# A minibinder against the helix and strand face of MoaC

A lysine, its long nonpolar stem ending in a positive charge, projects from a helix of cyclic pyranopterin monophosphate synthase MoaC from a Chloroflexota bacterium. It lies between a hydrophobic patch and an exposed strand edge, the surfaces covered here by a 68-residue minibinder. Every structure and binding outcome below is computed, and none comes from measurement.

Target sequence: MSEEQSINMSDISNKESSNRYASAMCEVVVNQEIIDKINNHSLPKGDIIAAAKLAGILAVKKTHEMIPLCHAIPVSNADVSILLPNIQEDKLVIKIISVVESFYKTGVEMEALAAVSIAGLTIYDMTKSISHSVELKNIRLLEKRGGKSGDYKAKN

Starting binder: MTKDEVVEFVADILEDNGFELTYSEDDDDGTEMYFVDADDPNYSITAYVYKNDGDPRPQINPRLRYRQ

The predicted pose of the binder on its target:
């Protein structure tokens, strides 16, 4: 009679599904010409807000294909918000915020981060004919709920 | 872009990414669309395109869902 050694794999196999929530952000630094073209719907590739939101949503579904150690997660809800800057600021920043939820054995932090990252890259792609100086910055987790590692909330 | 042009733009993007439009309805506030992943029908996307009621551009609110 043989015994199989069962260590970390058994712990993972017996892990219960629970409600998981994650939110992340990305900042896209742009210039005034880009903001003007967004507000006037005059970007050559079409509606940047629609494209970026959809890109982020689609990235949630594909995260496990791009990030090797991420498991496929049945995401129950994903949403991407985009906030345009006040035009009187010294630095014009588009803010992207994702919210991702699931009921599963592991969290959705990577899905939330992937969503804002790909939405940000979509903004870059749609504005690169105007400027190559656009920057993606401050990609980070804002909040996480659920799981054994506990909750997390960024201070700012 | 008009509301109807944004609707077409959204549909073109999603259809190019393996989703099929299965339902669409206009109401007083805009157009609701429902797409299903052709390869995994448990995945769906609902997208609302709002009219430009006094605002220069339509708003969009897409959401991804998985049912199992």

That lysine is the target's Lys61, on a helix that also presents Ala50, Leu54, Ile57 and Leu58. The target's Gly46–Asp47 loop lies at one end of the site, and its Pro74–Ala78 segment runs alongside the binder's fourth strand. Mutations always refer to the binder. Each variant is built on and compared with the incumbent, the best design so far.

## The Asp47 loop and the Lys61 flank

The F9Q variant is predicted to bind about as tightly as the incumbent, here the starting design. In the binder's helix, Phe9 covers the target's Gly46, Asp47, Ala50 and Ala51. Glutamine gives up the alanines but hydrogen-bonds to the Asp47 backbone, a polar gain that may offset the nonpolar loss. The mutation is not kept.

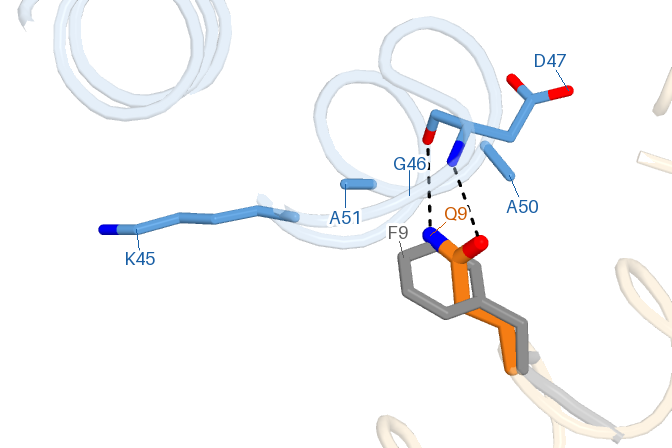
F9Q beside target Gly46, Asp47, Ala50 and Ala51, with the old side chain in gray, the new one in orange and target residues in blue. Each close-up shows one of several predicted models, with close polar atoms joined by dashes; some don't hold up in repeat predictions, and the text doesn't count them.

Predicted affinity following F19R+D37G decreases sharply. The binder's Phe19 lies against target Leu58 and Lys61, while its Asp37 forms a salt bridge with that lysine. The variant cannot be placed reliably on the target. Adding a positive charge near Lys61 while removing its acidic partner is plausibly unfavorable, though the two effects are not separated.

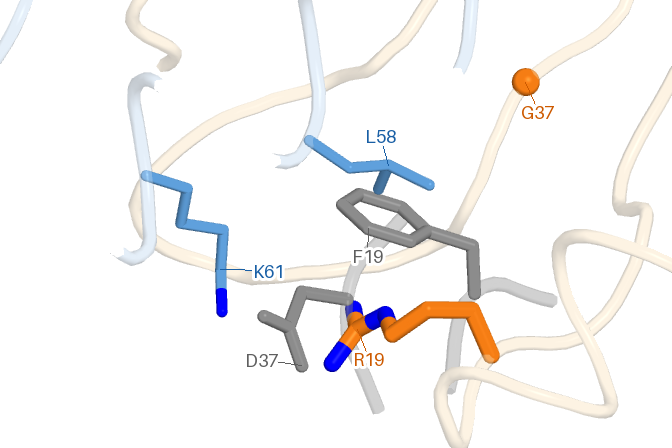
F19R+D37G laid onto the earlier design's pose, with target Leu58 and Lys61.

## The strand edge

P58K+Y66D: a far worse binder, by prediction. The binder's Pro58 only grazes target His41, whereas its Tyr66 rests on target Pro74 and pairs backbone to backbone with Val75. No dependable bound arrangement emerges. Aspartate is a poor substitute for a ring against proline, but losing the binder's loop proline may also matter.

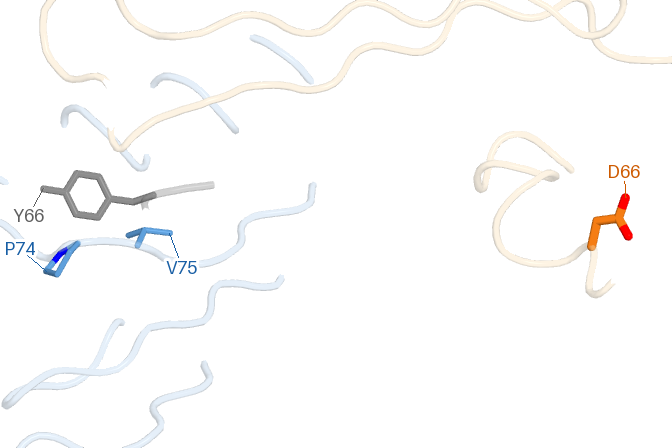
Y66D laid onto the earlier design's pose, with target Pro74 and Val75.

The R65Y variant is expected to bind about as tightly as the incumbent and is set aside. Arg65, in the binder's fourth strand, brushes target Val75 and Ser76. Tyrosine adds only a glancing contact with Asn77, suggesting that this side chain contributes little.

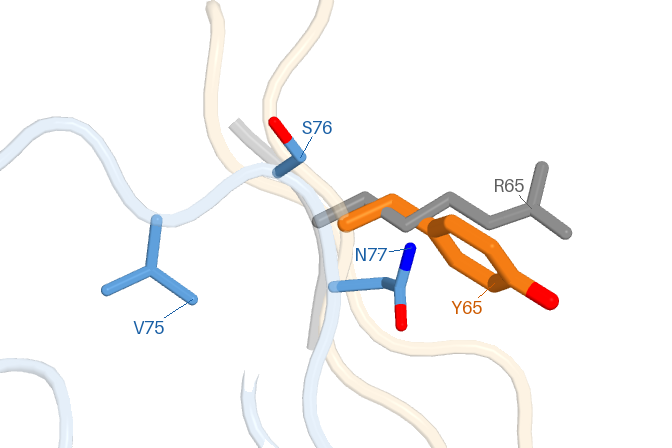
R65Y near target Val75, Ser76 and Asn77.

With L64K+Y66F, computed affinity falls steeply. The binder's Leu64 sits against target Ile57, Val60 and Ala78 and shares a backbone hydrogen bond with Ala78. Lysine abandons these for target Val75, while Phe66 still meets Pro74 but loses its backbone pairing with Val75. A charge in this nonpolar niche could disturb the whole strand, although neither mutation is tested alone.

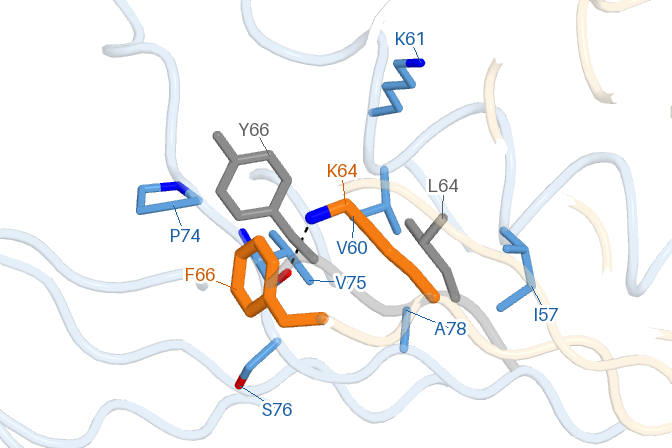
L64K+Y66F with target Ile57, Val60, Pro74, Val75 and Ala78.

## The periphery and the margins of the site

D28P: a better binder in the prediction, and the new incumbent. Neither aspartate nor proline at this binder loop position makes a persistent contact with the target, so contacts do not explain the gain. Proline may stiffen the loop.

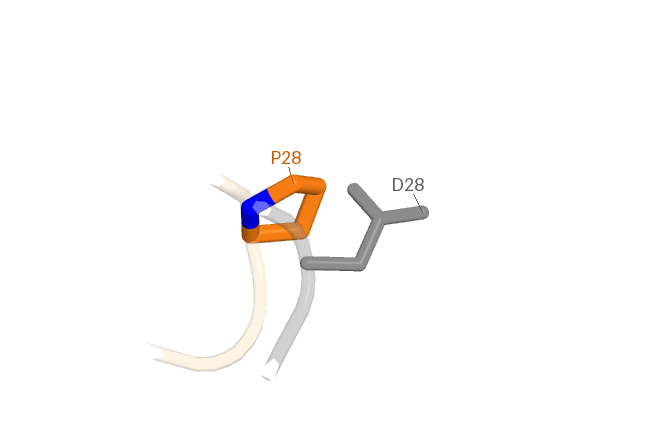
D28P, with no target residue close enough to be drawn.

The Y50W variant is modelled as binding about as tightly as the incumbent and is not retained. This position in the binder's third strand has no lasting target contact with either aromatic ring.

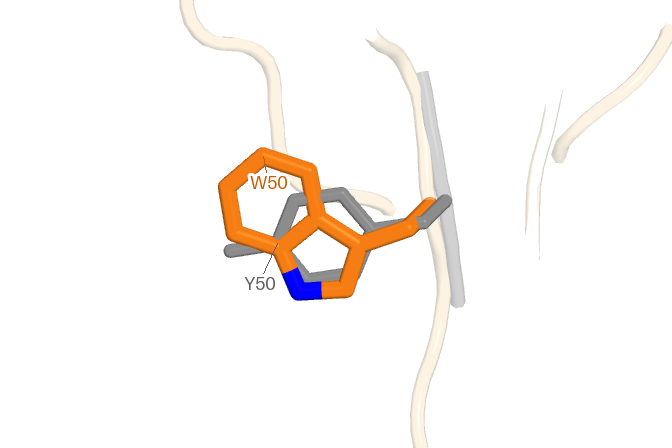
Y50W, with no target residue near enough to show.

Predicted affinity following F9Q+Y43W increases, and the pair joins D28P in the incumbent. The binder's Gln9 again hydrogen-bonds to the backbone of target Asp47. In the third strand, Tyr43 touches target Lys61 and hydrogen-bonds to the backbone of Ile73 and Val75; tryptophan trades those bonds for packing against Val75 while keeping Lys61. The binder's Val6, Leu14 and Ile60 gain contacts, and its Arg63 loses a salt bridge to target Asp79. The earlier neutrality of F9Q suggests a role for the broader ring, but Y43W is never tested alone.

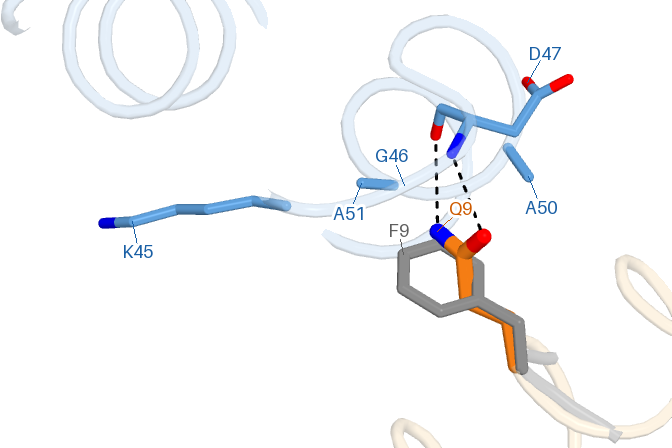
F9Q, from the F9Q+Y43W variant, beside target Gly46, Asp47, Ala50 and Ala51.

## The fourth strand and the hydrophobic patch

Y66P: a much weaker binder, as computed. The binder's Tyr66 lies on target Pro74 and pairs with Val75, whereas proline keeps no stable contact. The backbone bond from binder Leu64 to target Ala78 also disappears. Proline lacks both the aromatic ring and an amide hydrogen, and probably disrupts pairing along the strand.

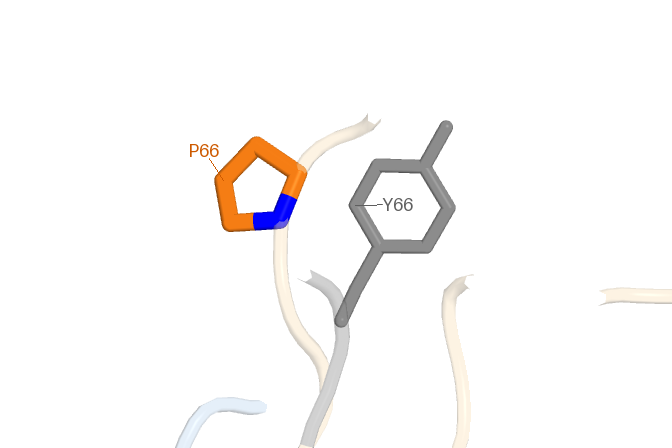
Y66P, with the old binder laid onto the new pose and no target residue close enough to be drawn.

The Y23F+I45V variant is predicted to bind about as well as the incumbent, which stays. Binder position 23 makes no steady contact before or after, and valine at 45 still reaches target Ile57. The binder's Leu14 and Ile60 lose their respective contacts with target Leu58 and Leu54, at no apparent cost.

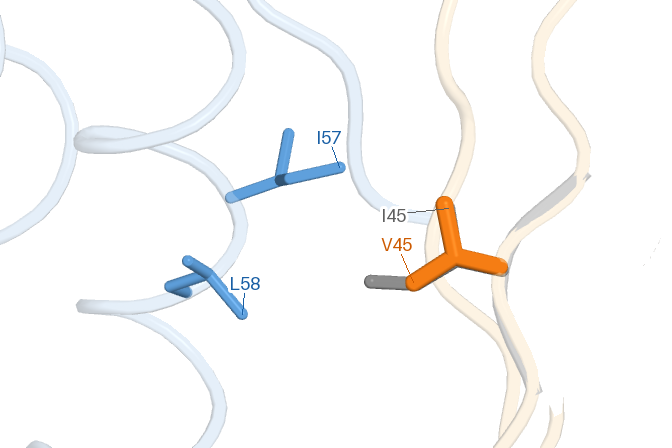
I45V beside target Ile57 and Leu58.

Expected affinity drops far below the incumbent's following R63H+Y66I. The binder's Arg63 hydrogen-bonds to target Asn77, whereas histidine leans on Asp79. Ile66 preserves both the contact with target Pro74 and the backbone bond to Val75. These modest changes do not fully explain so large a loss; either the missing arginine bond or the missing ring could contribute.

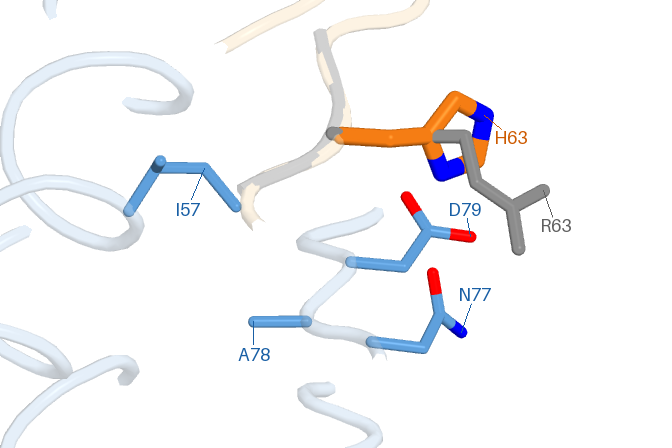
R63H near target Asn77, Ala78 and Asp79.

V10A+N61K: no predicted change in binding, and neither mutation is kept. Shortening Val10 in the binder's helix leaves only a faint contact with target Leu54. The binder's Asn61 skims target Lys53, and lysine loses even that. Other binder residues around Leu54 may make up for the smaller side chain.

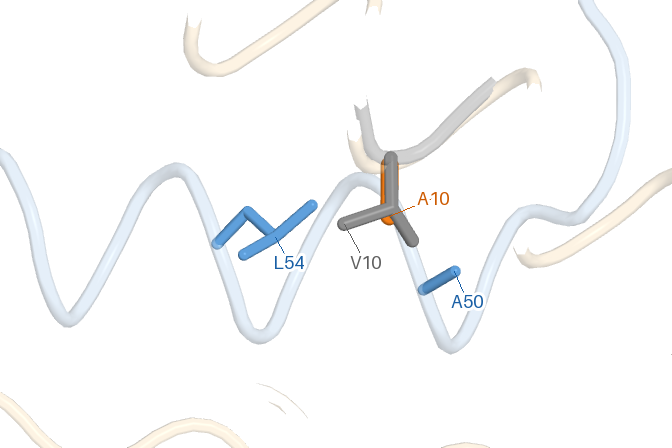
V10A beside target Ala50 and Leu54.

The Y48E variant is computed to bind about as tightly as the incumbent and is dropped. Neither residue at this position in the binder's third strand engages the target, which may be why the new charge is tolerated.

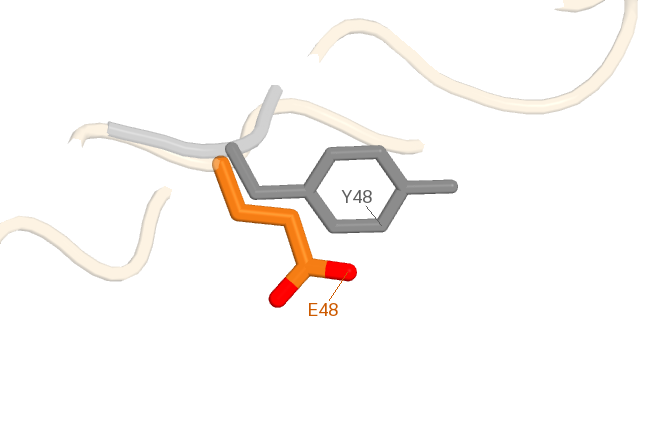
Y48E, with no target residue within drawing range.

Modelled affinity following D37T+L64I decreases. Threonine replaces the salt bridge from binder Asp37 to target Lys61 with a marginal contact. Ile64 keeps target Ile57, Lys61 and the backbone bond to Ala78, but no longer reaches Val60 as leucine does. Lost charge pairing, a poorer fit or both could be responsible.

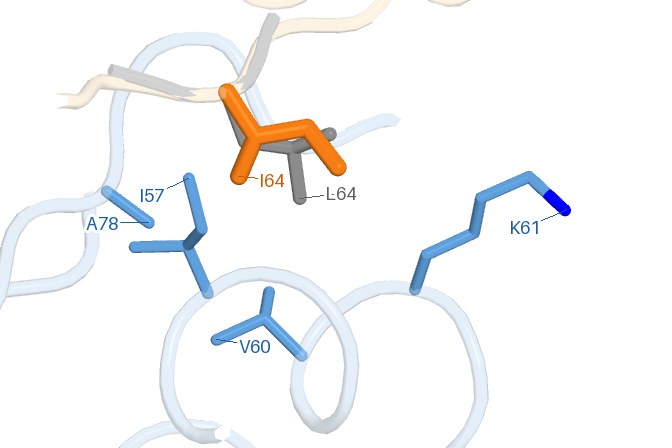
L64I among target Ile57, Val60, Lys61 and Ala78.

I45V+N61K: binding is predicted to be unchanged, and the incumbent stands. The binder's Val45 maintains contact with target Ile57, and its new lysine loses the light touch of asparagine on target Lys53. Both mutations have now appeared in different neutral pairs, supporting some tolerance at these positions.

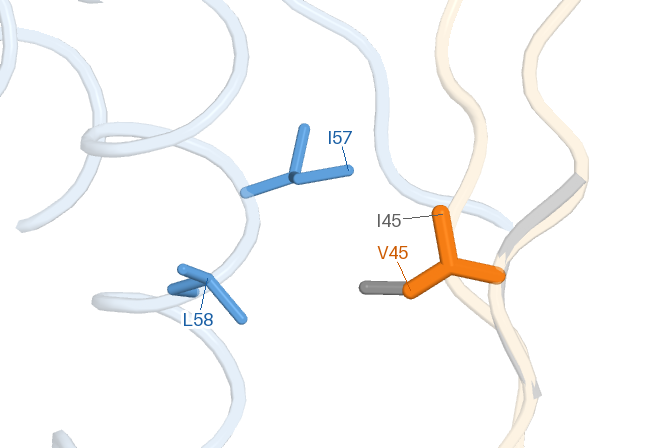
I45V, from the I45V+N61K variant, with target Ile57 and Leu58.

## Loops of the target and binder

The Q9K variant is predicted to bind less tightly than the incumbent. The binder's Gln9 lies against target Gly46 and Asp47 and hydrogen-bonds to the latter's backbone. Lysine merely grazes Lys45 and Asp47, forming no salt bridge, and binder Val6 also loses Asp47. Since phenylalanine serves without the hydrogen bond, the likelier causes are lost packing or repulsion from the target's Lys45.

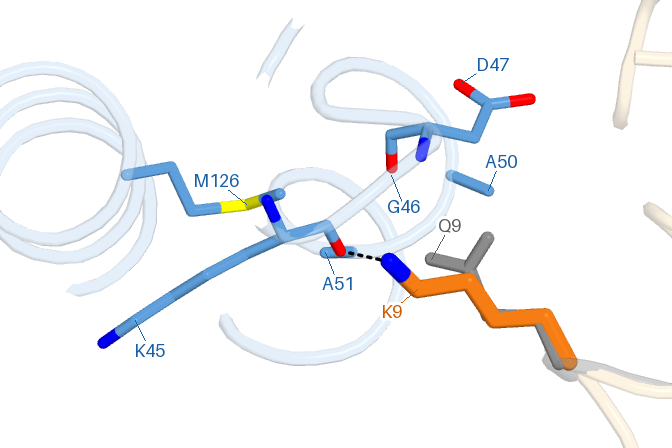
Q9K near target Lys45, Gly46 and Asp47.

Computed affinity is maintained following Q9Y+V10I, so the pair is not adopted. The binder's Tyr9 spreads over target Lys45, Gly46, Asp47 and Ala50, hydrogen-bonding to the Lys45 backbone instead of that of Asp47. Ile10 adds target Ala50 to Leu54, and binder Arg63 regains its salt bridge with target Asp79. Contacts lost by the binder's Val6 and Ile60 may balance these gains.

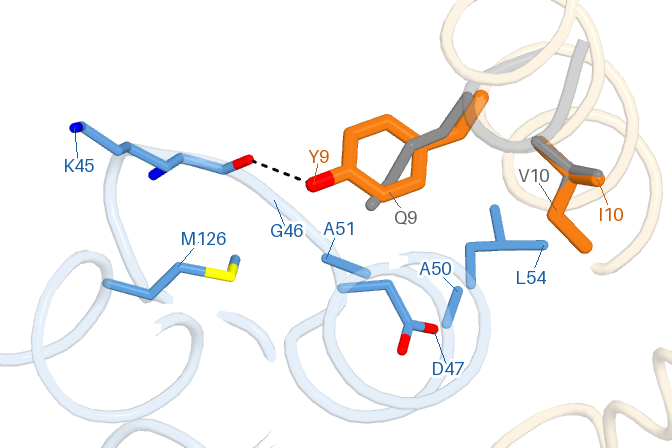
Q9Y+V10I with target Lys45, Gly46, Asp47, Ala50 and Leu54.

D53P: no change in expected binding, and the mutation is not kept. This binder loop position holds no steady target contact with either residue. Replacing a loop aspartate with proline is evidently not a general route to improvement.

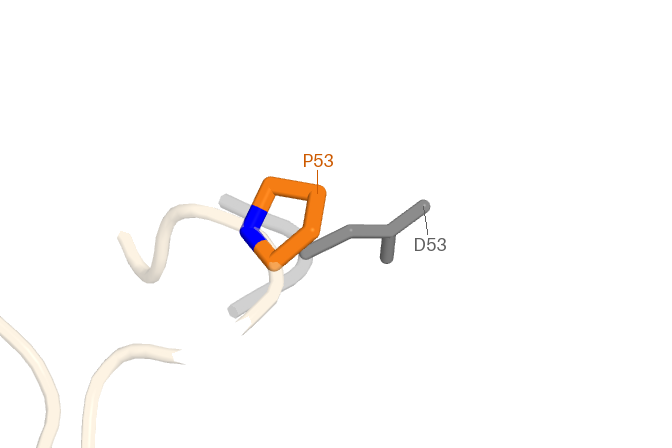
D53P, with no target residue close enough to appear.

## The whole interface

The best design overall carries F9Q+D28P+Y43W. It is predicted to bind far better than the starting design, with a confidently modelled interface.

Final binder: MTKDEVVEQVADILEDNGFELTYSEDDPDGTEMYFVDADDPNWSITAYVYKNDGDPRPQINPRLRYRQ

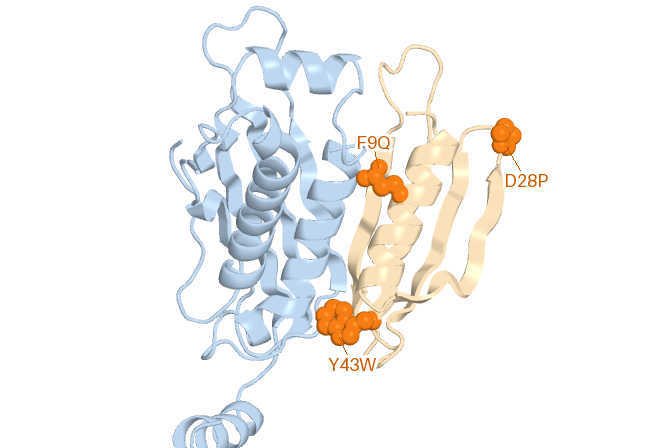
The final complex, with the target in pale blue, the binder in pale orange and side chains that differ from the start as orange spheres.

The predictions favor a binder strand paired with the target's Val75 and Ala78, with leucine at binder position 64 against target Ile57 and Val60, and tyrosine at 66 over Pro74. Every variant altering either position fares worse, although only Y66P isolates one. Around target Lys61, they favor keeping the binder's acidic Asp37 and aromatic Phe19, with Trp43 alongside; that evidence comes from paired mutations, as does the case for Arg63.

Nonpolar binder residues, including Ile13, Leu14, Ile60 and Pro62, cover the patch around target Leu54, with some latitude in size at positions 10 and 45. Position 9 suits an uncharged side chain that lies against the target's Gly46–Asp47 loop, whether glutamine, phenylalanine or tyrosine. Away from the interface, proline is favored at 28. The predictions argue against lysine at 9 and proline at 66 and, less directly, against charge at 64 or 66 and stripping Lys61 of its acidic partner.